Interviewer: The target is holo-[acyl-carrier-protein] synthase from Bacillota: MRIACGADIVENKRISDAVSRSDRFLEKNFTPGEIKYCRSKKTLMNQSLAARFAAKEAVSKALGTGFCATVQPIHIEVINDEKGKPHILLNEQLKARFPDIMDISVSLSHCKEYSVAYAVITFKEEQDGSHILSYG

The starting nanobody, numbered sequentially like the target, is: QVQLAETGGGLVQPGGARTLSCAASESLENIAAVGWYRQAPGKPRELVAEIVRTGITFYGDSLKGRFTISRDNAANTVNLQMNNLAPEDTALYYCNAFFRRGGYSPEYWGQGTQVTVSS

Structure prediction before any mutation:
Amino acid sequence: MRIACGADIVENKRISDAVSRSDRFLEKNFTPGEIKYCRSKKTLMNQSLAARFAAKEAVSKALGTGFCATVQPIHIEVINDEKGKPHILLNEQLKARFPDIMDISVSLSHCKEYSVAYAVITFKEEQDGSHILSYG
Amino acid sequence: QVQLAETGGGLVQPGGARTLSCAASESLENIAAVGWYRQAPGKPRELVAEIVRTGITFYGDSLKGRFTISRDNAANTVNLQMNNLAPEDTALYYCNAFFRRGGYSPEYWGQGTQVTVSS
Repeated sequence: MRIACGADIVENKRISDAVSRSDRFLEKNFTPGEIKYCRSKKTLMNQSLAARFAAKEAVSKALGTGFCATVQPIHIEVINDEKGKPHILLNEQLKARFPDIMDISVSLSHCKEYSVAYAVITFKEEQDGSHILSYG
Repeated sequence: QVQLAETGGGLVQPGGARTLSCAASESLENIAAVGWYRQAPGKPRELVAEIVRTGITFYGDSLKGRFTISRDNAANTVNLQMNNLAPEDTALYYCNAFFRRGGYSPEYWGQGTQVTVSS
């Protein structure tokens, strides 16, 4: 089993400015479900978006890629369970590119000015006697 | 601003091989990702291969393991080795690069090089 991590900090104002500047920013970077959830936070919408953006970037770093053509913010969905705990869902294409992921854990935190996310990914080893892991 | 130049295109027979090279105007170590796209007439542009700064590679589904992307740091190029070429590989091949800017990755494109596979 291999462990990788990533972290990111986002200024909340950067996200609110991006939303104000472009109608397309939300749709390019967030799923409809994420937008709906963040809008339900009313005056805390932009803070919630910033925390999610930080989470997406933290996950991309833990994957070892950062954002690129294959790994984009829209491909990394943050969903909340009934208790409000955040979970990561990768789209089908991205899951296919990283078939050895066992689990992704994230923790989000914020204050008035900043949002921070930390991501940890555990990767399984090959069970059929393979000694070499391949990520490409 | 990053400038990208493709070389290596041309006419090739079915079953043949060809290597495309993408030269970048700045060090590839400063670029988040570099890749190859292709566009056949009347079709959307599609990702062929991408290599990120850490060396991880991605390939498009239609390639059937025939293509290999690699980075040559000494030459400051990203190369696409194409084997067992078929008529469906005929396309204009573009080099593409991304910068990281805090969750935003601006794209830069080359002019493209034509690969034509004919009988």

Designer: All the structures and binding outcomes here are computed predictions, not measurements.

Interviewer: What happens with leucine in place of the binder's Thr57, in CDR2?

Designer: Computed binding drops sharply. Thr57 has no steady target contact, yet with leucine the nanobody has no reliable placement. The contacts don't explain the loss, and the starting design remains the incumbent.

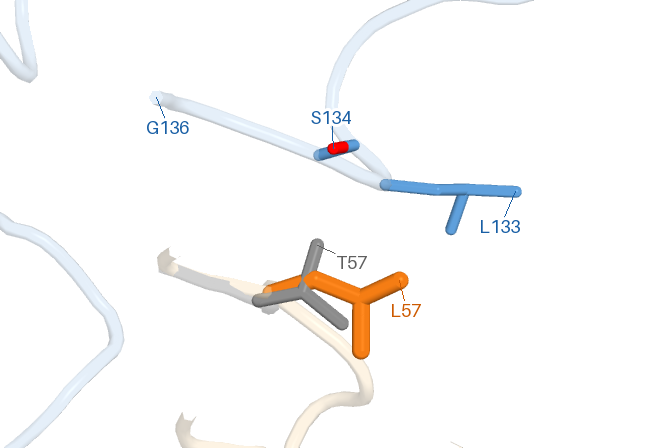
Leucine (orange) in place of binder Thr57 (gray), with target Leu133, Ser134 and Gly136 in blue. In every panel, a dashed line is a polar contact in that particular model; the discussion ignores those that don't recur across predictions.

Interviewer: And valine in place of the binder's Ile56, with lysine in place of Thr57?

Designer: That candidate is predicted to bind worse, so the incumbent stays. Ile56 rests against target Gly64 and Thr65, and valine is a carbon shorter. But the new binding geometry is uncertain, and this pair alone can't assign blame.

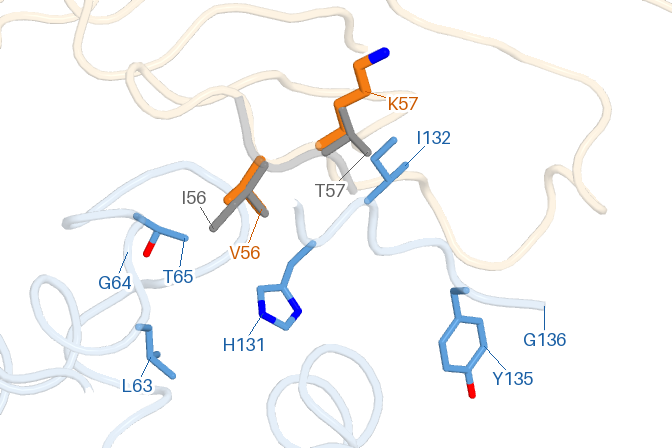
Valine and lysine in place of binder Ile56 and Thr57, near target Gly64, Thr65 and Tyr135.

Interviewer: What about valine in place of Ile56 alone?

Designer: The modelled interaction gets much weaker, again without a dependable pose, and valine is dropped. The starting design may rely on isoleucine's reach toward target Gly64 and Thr65.

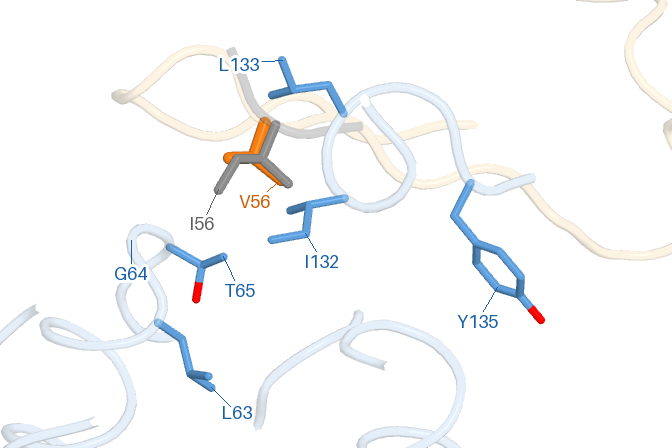
Valine in place of binder Ile56, near target Leu63, Gly64 and Thr65.

Interviewer: Suppose the binder has glycine in place of Thr57 and aspartate in place of Tyr59?

Designer: It is predicted to bind far worse, and neither mutation is kept. Tyr59's backbone hydrogen-bonds to target Arg97 in the incumbent, whereas this candidate can't be placed with confidence. Glycine might loosen the strand, and aspartate trades a ring for a charge, but their effects aren't separated.

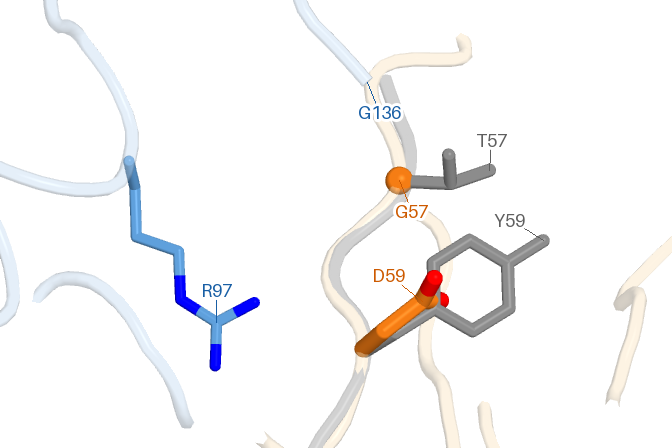
Glycine and aspartate in place of binder Thr57 and Tyr59, laid onto the earlier pose beside target Arg97 and Gly136.

Interviewer: How about lysine in place of Arg53 in CDR2, and aspartate in place of Pro106 in CDR3?

Designer: Computed binding goes up greatly, making this the incumbent. Neither position touches the target steadily, before or after. Elsewhere, binder Ile56 gains packing against target Tyr135, binder Thr57 forms a backbone-to-backbone hydrogen bond with that tyrosine, and binder Phe98 meets target Phe67. The effect may be indirect, perhaps through loop shape, and can't be credited to either mutation alone.

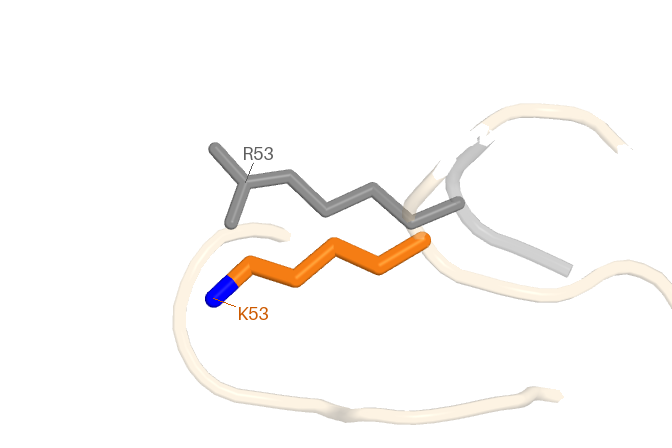
Lysine in place of binder Arg53, with no target residue near enough to draw.

Interviewer: On that background, what does lysine in place of Thr57 do?

Designer: Predicted binding is about the same, so threonine stays. Lysine loses the backbone bond to target Tyr135 and only brushes it and Leu133. Binder Phe98 also leaves target Ala69, while a new salt bridge from binder Asp61 to target Arg97 may compensate.

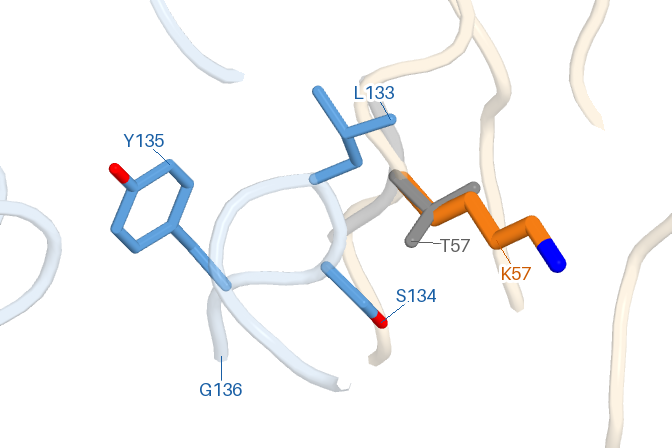
Lysine in place of binder Thr57, beside target Leu133, Ser134 and Tyr135.

Interviewer: And alanine in place of Val52 in CDR2, with phenylalanine in place of Tyr104 in CDR3?

Designer: The modelled interaction weakens greatly, and both are discarded. Val52 lies against target Thr65 and Cys68, while alanine reaches only Thr65. Phenylalanine, lacking tyrosine's hydroxyl, gives up a hydrogen bond to target Arg21, though it nestles against target Arg14, Ile15, Phe25 and Phe53. Either loss could outweigh the new contacts.

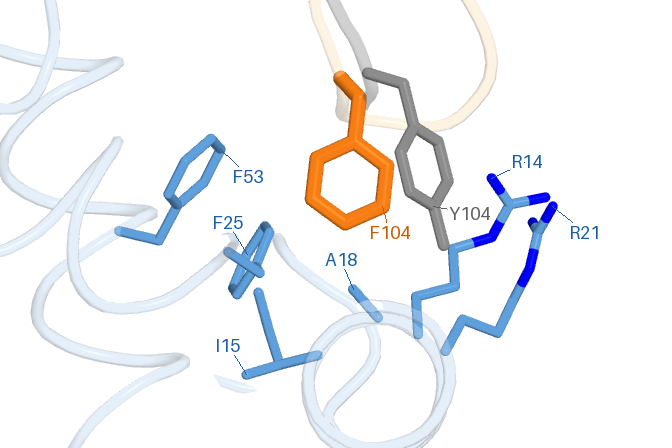
Phenylalanine in place of binder Tyr104, among target Arg14, Ile15, Arg21, Phe25 and Phe53.

Interviewer: What comes of leucine in place of the binder's Phe58?

Designer: Computed binding falls steeply, so phenylalanine stays. Its ring, in CDR2, touches the target's Thr65, Thr70, Val71, Arg97, Phe98 and Tyr135. With leucine, no convincing pose emerges. Although also hydrophobic, it probably can't span those separate stretches of target as a broad, flat ring does.

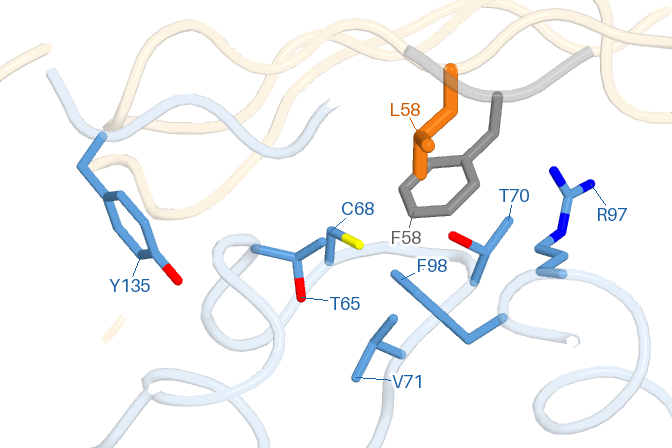
Leucine in place of binder Phe58, among target Thr65, Thr70, Arg97, Phe98 and Tyr135.

Interviewer: In CDR1, what about serine in place of Ala33?

Designer: This candidate is predicted to bind better and becomes the incumbent. Alanine simply rests on target Cys68. Serine hydrogen-bonds to the backbone of target Ala69, and binder Phe98 gains contact with target Gln72. A small hydroxyl seems well suited to this loop, satisfying a backbone group while adding little bulk.

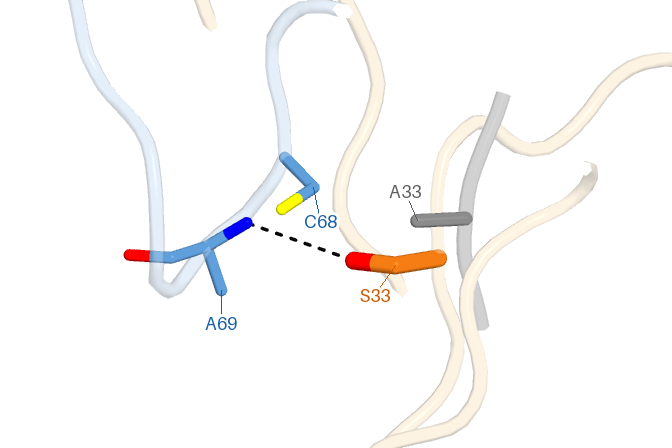
Serine in place of binder Ala33, beside target Cys68 and Ala69.

Interviewer: And aspartate in place of Glu50, in CDR2?

Designer: Computed binding goes down, and glutamate is retained. It touches target Ala69 and hydrogen-bonds to the backbones of Ala69 and Thr70, as well as Thr70's side chain. Aspartate merely leans on Thr70, and binder Tyr59 loses its bond to target Arg97. The charge is the same, so reach probably matters.

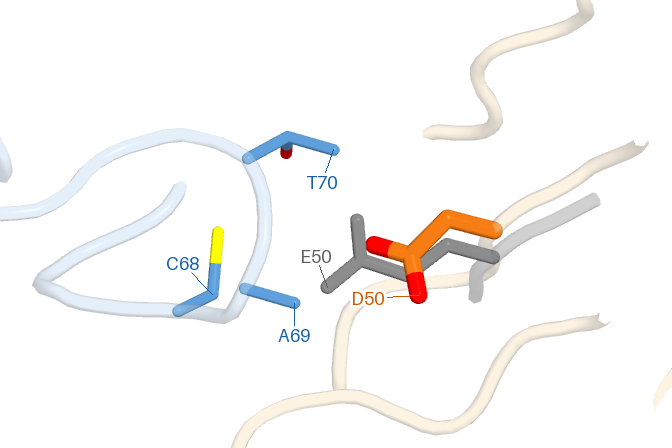
Aspartate in place of binder Glu50, beside target Cys68, Ala69 and Thr70.

Interviewer: What does isoleucine in place of Gly103 do in CDR3?

Designer: The modelled interaction gets stronger, and this mutation is carried forward. Glycine only grazes target Phe25, Asn29 and Phe53. Isoleucine settles against target Arg14, Ile15, Phe25 and Phe53, plausibly burying a largely hydrophobic patch on the helices. Binder Ser105 also gains hydrogen bonds to target Lys28, although binder Thr57 loses a backbone bond to target Leu133.

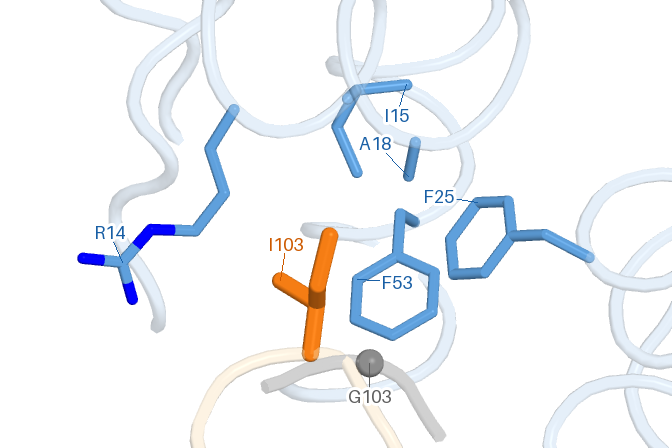
Isoleucine in place of binder Gly103, among target Arg14, Ile15, Phe25 and Phe53.

Interviewer: And leucine in place of the binder's Ser33?

Designer: It is predicted to bind much worse, so serine stays. Serine fits against target Cys68 while bonding to Ala69's backbone, but the leucine candidate has no trustworthy placement. Leucine lacks the hydroxyl and is probably too large for this spot.

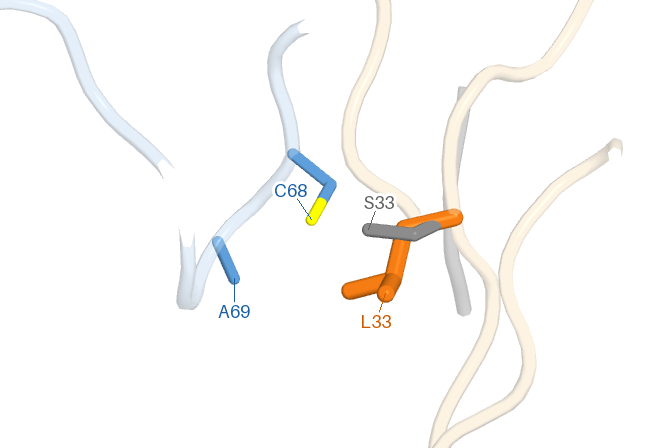
Leucine in place of binder Ser33, beside target Cys68 and Ala69.

Interviewer: What if CDR2 has asparagine in place of Thr54 and leucine in place of Thr57?

Designer: Computed binding holds level, and the incumbent stands. Asparagine preserves the hydrogen bond to target Gly64's backbone. Leucine loses the backbone bond with target Tyr135 and just skims Leu133 and Ser134. Binder Asp61 gains its salt bridge to target Arg97, while binder Ser105 loses its side-chain bond to target Lys28.

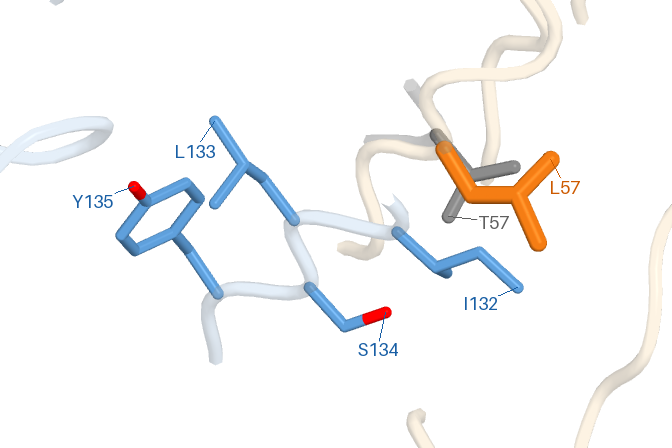
Leucine in place of binder Thr57 in the paired candidate, near target Leu133, Ser134 and Tyr135.

Interviewer: And leucine in place of Thr57 by itself?

Designer: The modelled interaction is essentially unchanged, so it isn't adopted. Here leucine keeps the backbone bond with target Tyr135, adds one with Leu133 and touches Ser134. Backbone pairing needs no particular side chain, which may be why this incumbent tolerates a mutation so costly in the starting design, where that pairing is absent.

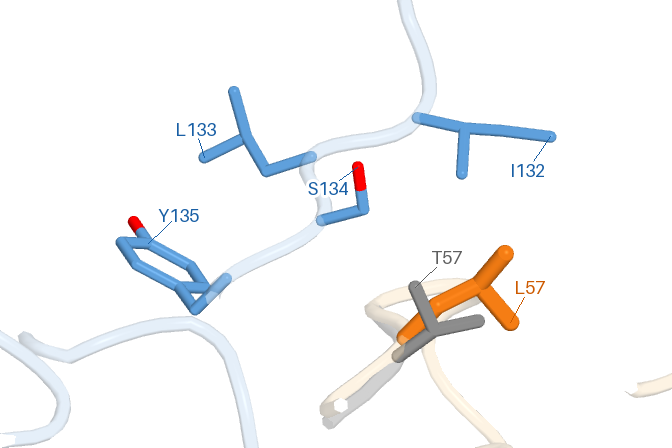
Leucine alone in place of binder Thr57, near target Leu133, Ser134 and Tyr135.

Interviewer: What about asparagine in place of Thr54 by itself?

Designer: Predicted binding is again much the same, and threonine remains. Both small polar residues hydrogen-bond to target Gly64's backbone. The salt bridge from binder Asp61 to target Arg97 reappears, with no evident benefit.

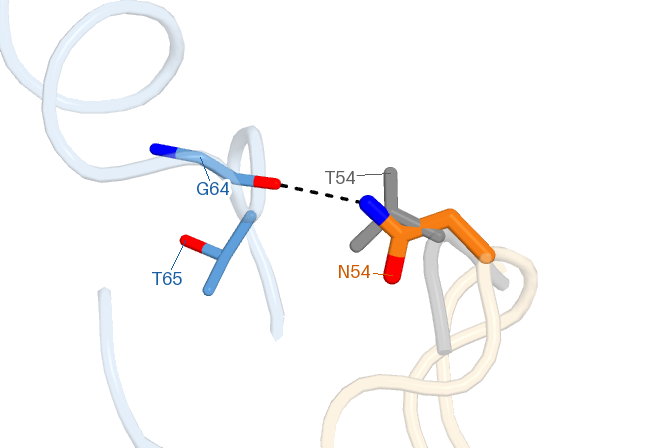
Asparagine in place of binder Thr54, beside target Gly64 and Thr65.

Interviewer: How does threonine in place of the binder's Ser33 fare?

Designer: Computed binding goes far down, and serine is kept. Threonine still touches target Cys68 but loses the bond to Ala69's backbone. Binder Glu50 also loses its packing and hydrogen bond with Ala69. One added methyl group apparently crowds both the hydroxyl's position and its neighbour's.

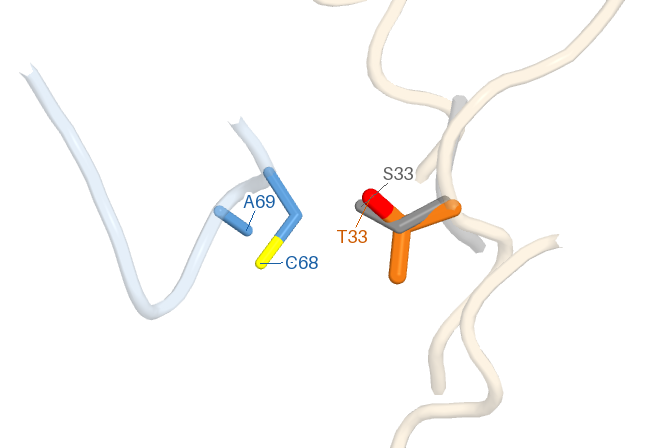
Threonine in place of binder Ser33, beside target Cys68 and Ala69.

Interviewer: And valine in place of Ile56 on this incumbent?

Designer: It is predicted to bind about equally well, so isoleucine stays. Valine gives up target Gly64, keeps Thr65 and Tyr135, and picks up Leu133. The same mutation is very damaging in the starting design, so the broader interface may now cushion the lost carbon.

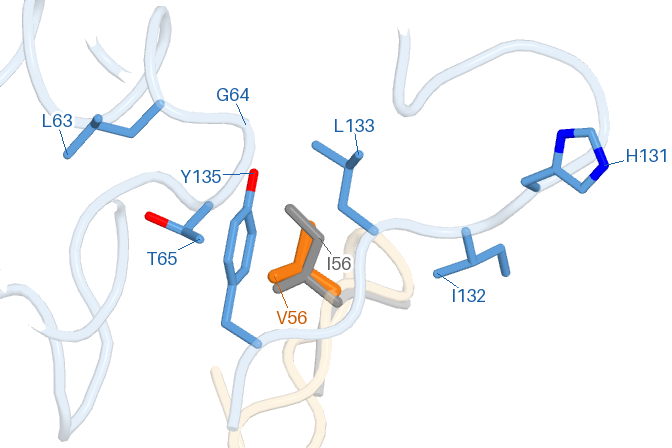
Valine in place of binder Ile56, near target Gly64, Thr65, Leu133 and Tyr135.

Interviewer: What happens with leucine in place of the binder's Phe58 and glycine in place of its Phe98?

Designer: The modelled interaction gets far weaker, and the incumbent is unchanged. The pose shifts, and leucine makes only glancing contact with target Thr70 and Leu133. Glycine loses the CDR3 ring's packing against target Phe67, Cys68, Ala69 and Gln72. Since leucine at 58 is harmful alone in an earlier candidate, glycine's share is unknown.

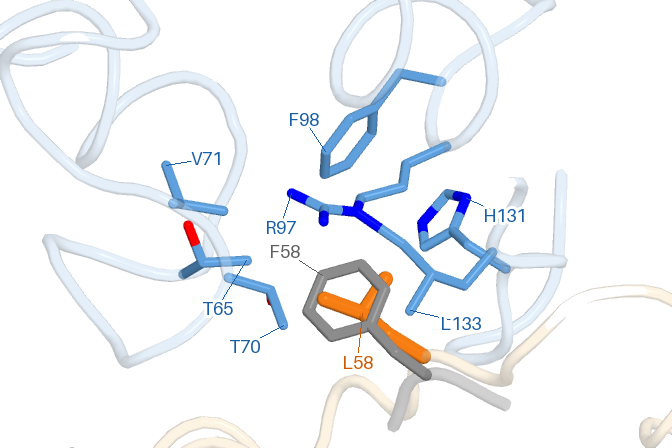
Leucine in place of binder Phe58, near target Thr65, Thr70, Phe98 and Leu133.

Interviewer: Which design comes out best overall?

Designer: The one with serine in place of Ala33, lysine in place of Arg53, isoleucine in place of Gly103 and aspartate in place of Pro106. It has a confidently modelled interface and is predicted to bind far better than the start: QVQLAETGGGLVQPGGARTLSCAASESLENIASVGWYRQAPGKPRELVAEIVKTGITFYGDSLKGRFTISRDNAANTVNLQMNNLAPEDTALYYCNAFFRRGIYSDEYWGQGTQVTVSS

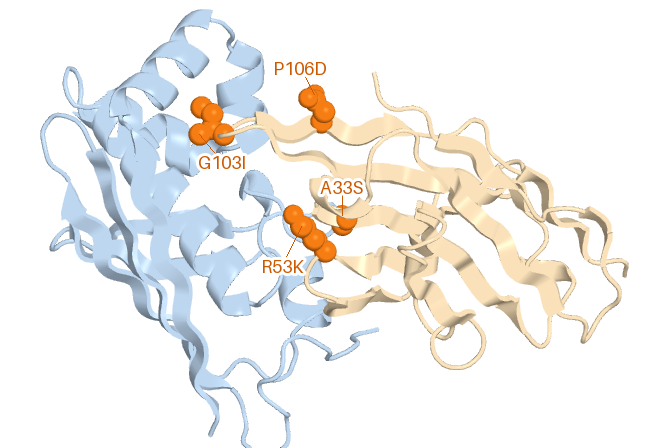
The whole final complex, with the target pale blue, the binder pale orange and the changed side chains as orange spheres.

Interviewer: So what does this target want from a binder?

Designer: The predictions favor a precise fit to the target loop from Gly64 to Gln72. On the binder, that means a small hydroxyl at 33 and glutamate's reach at 50, both bonding to the loop's backbone, plus an aromatic ring at 58. Binder Val52 and Phe98 also cover this loop, though neither is changed in isolation.

Against the target's helices, they favor a hydrophobic side chain such as isoleucine at binder position 103, with neighbouring Tyr104 and Ser105 bonding to target Arg21 and Lys28. Binder Lys53 and Asp106 are favored as a pair, despite making no steady contact.

Binder positions 54, 56 and 57 accept some substitutions in the improved designs, though 56 and 57 are sensitive at the start. The predictions argue against threonine or leucine at 33, a shorter acid at 50, removing the ring at 58, and trimming Val52 together with Tyr104's hydroxyl.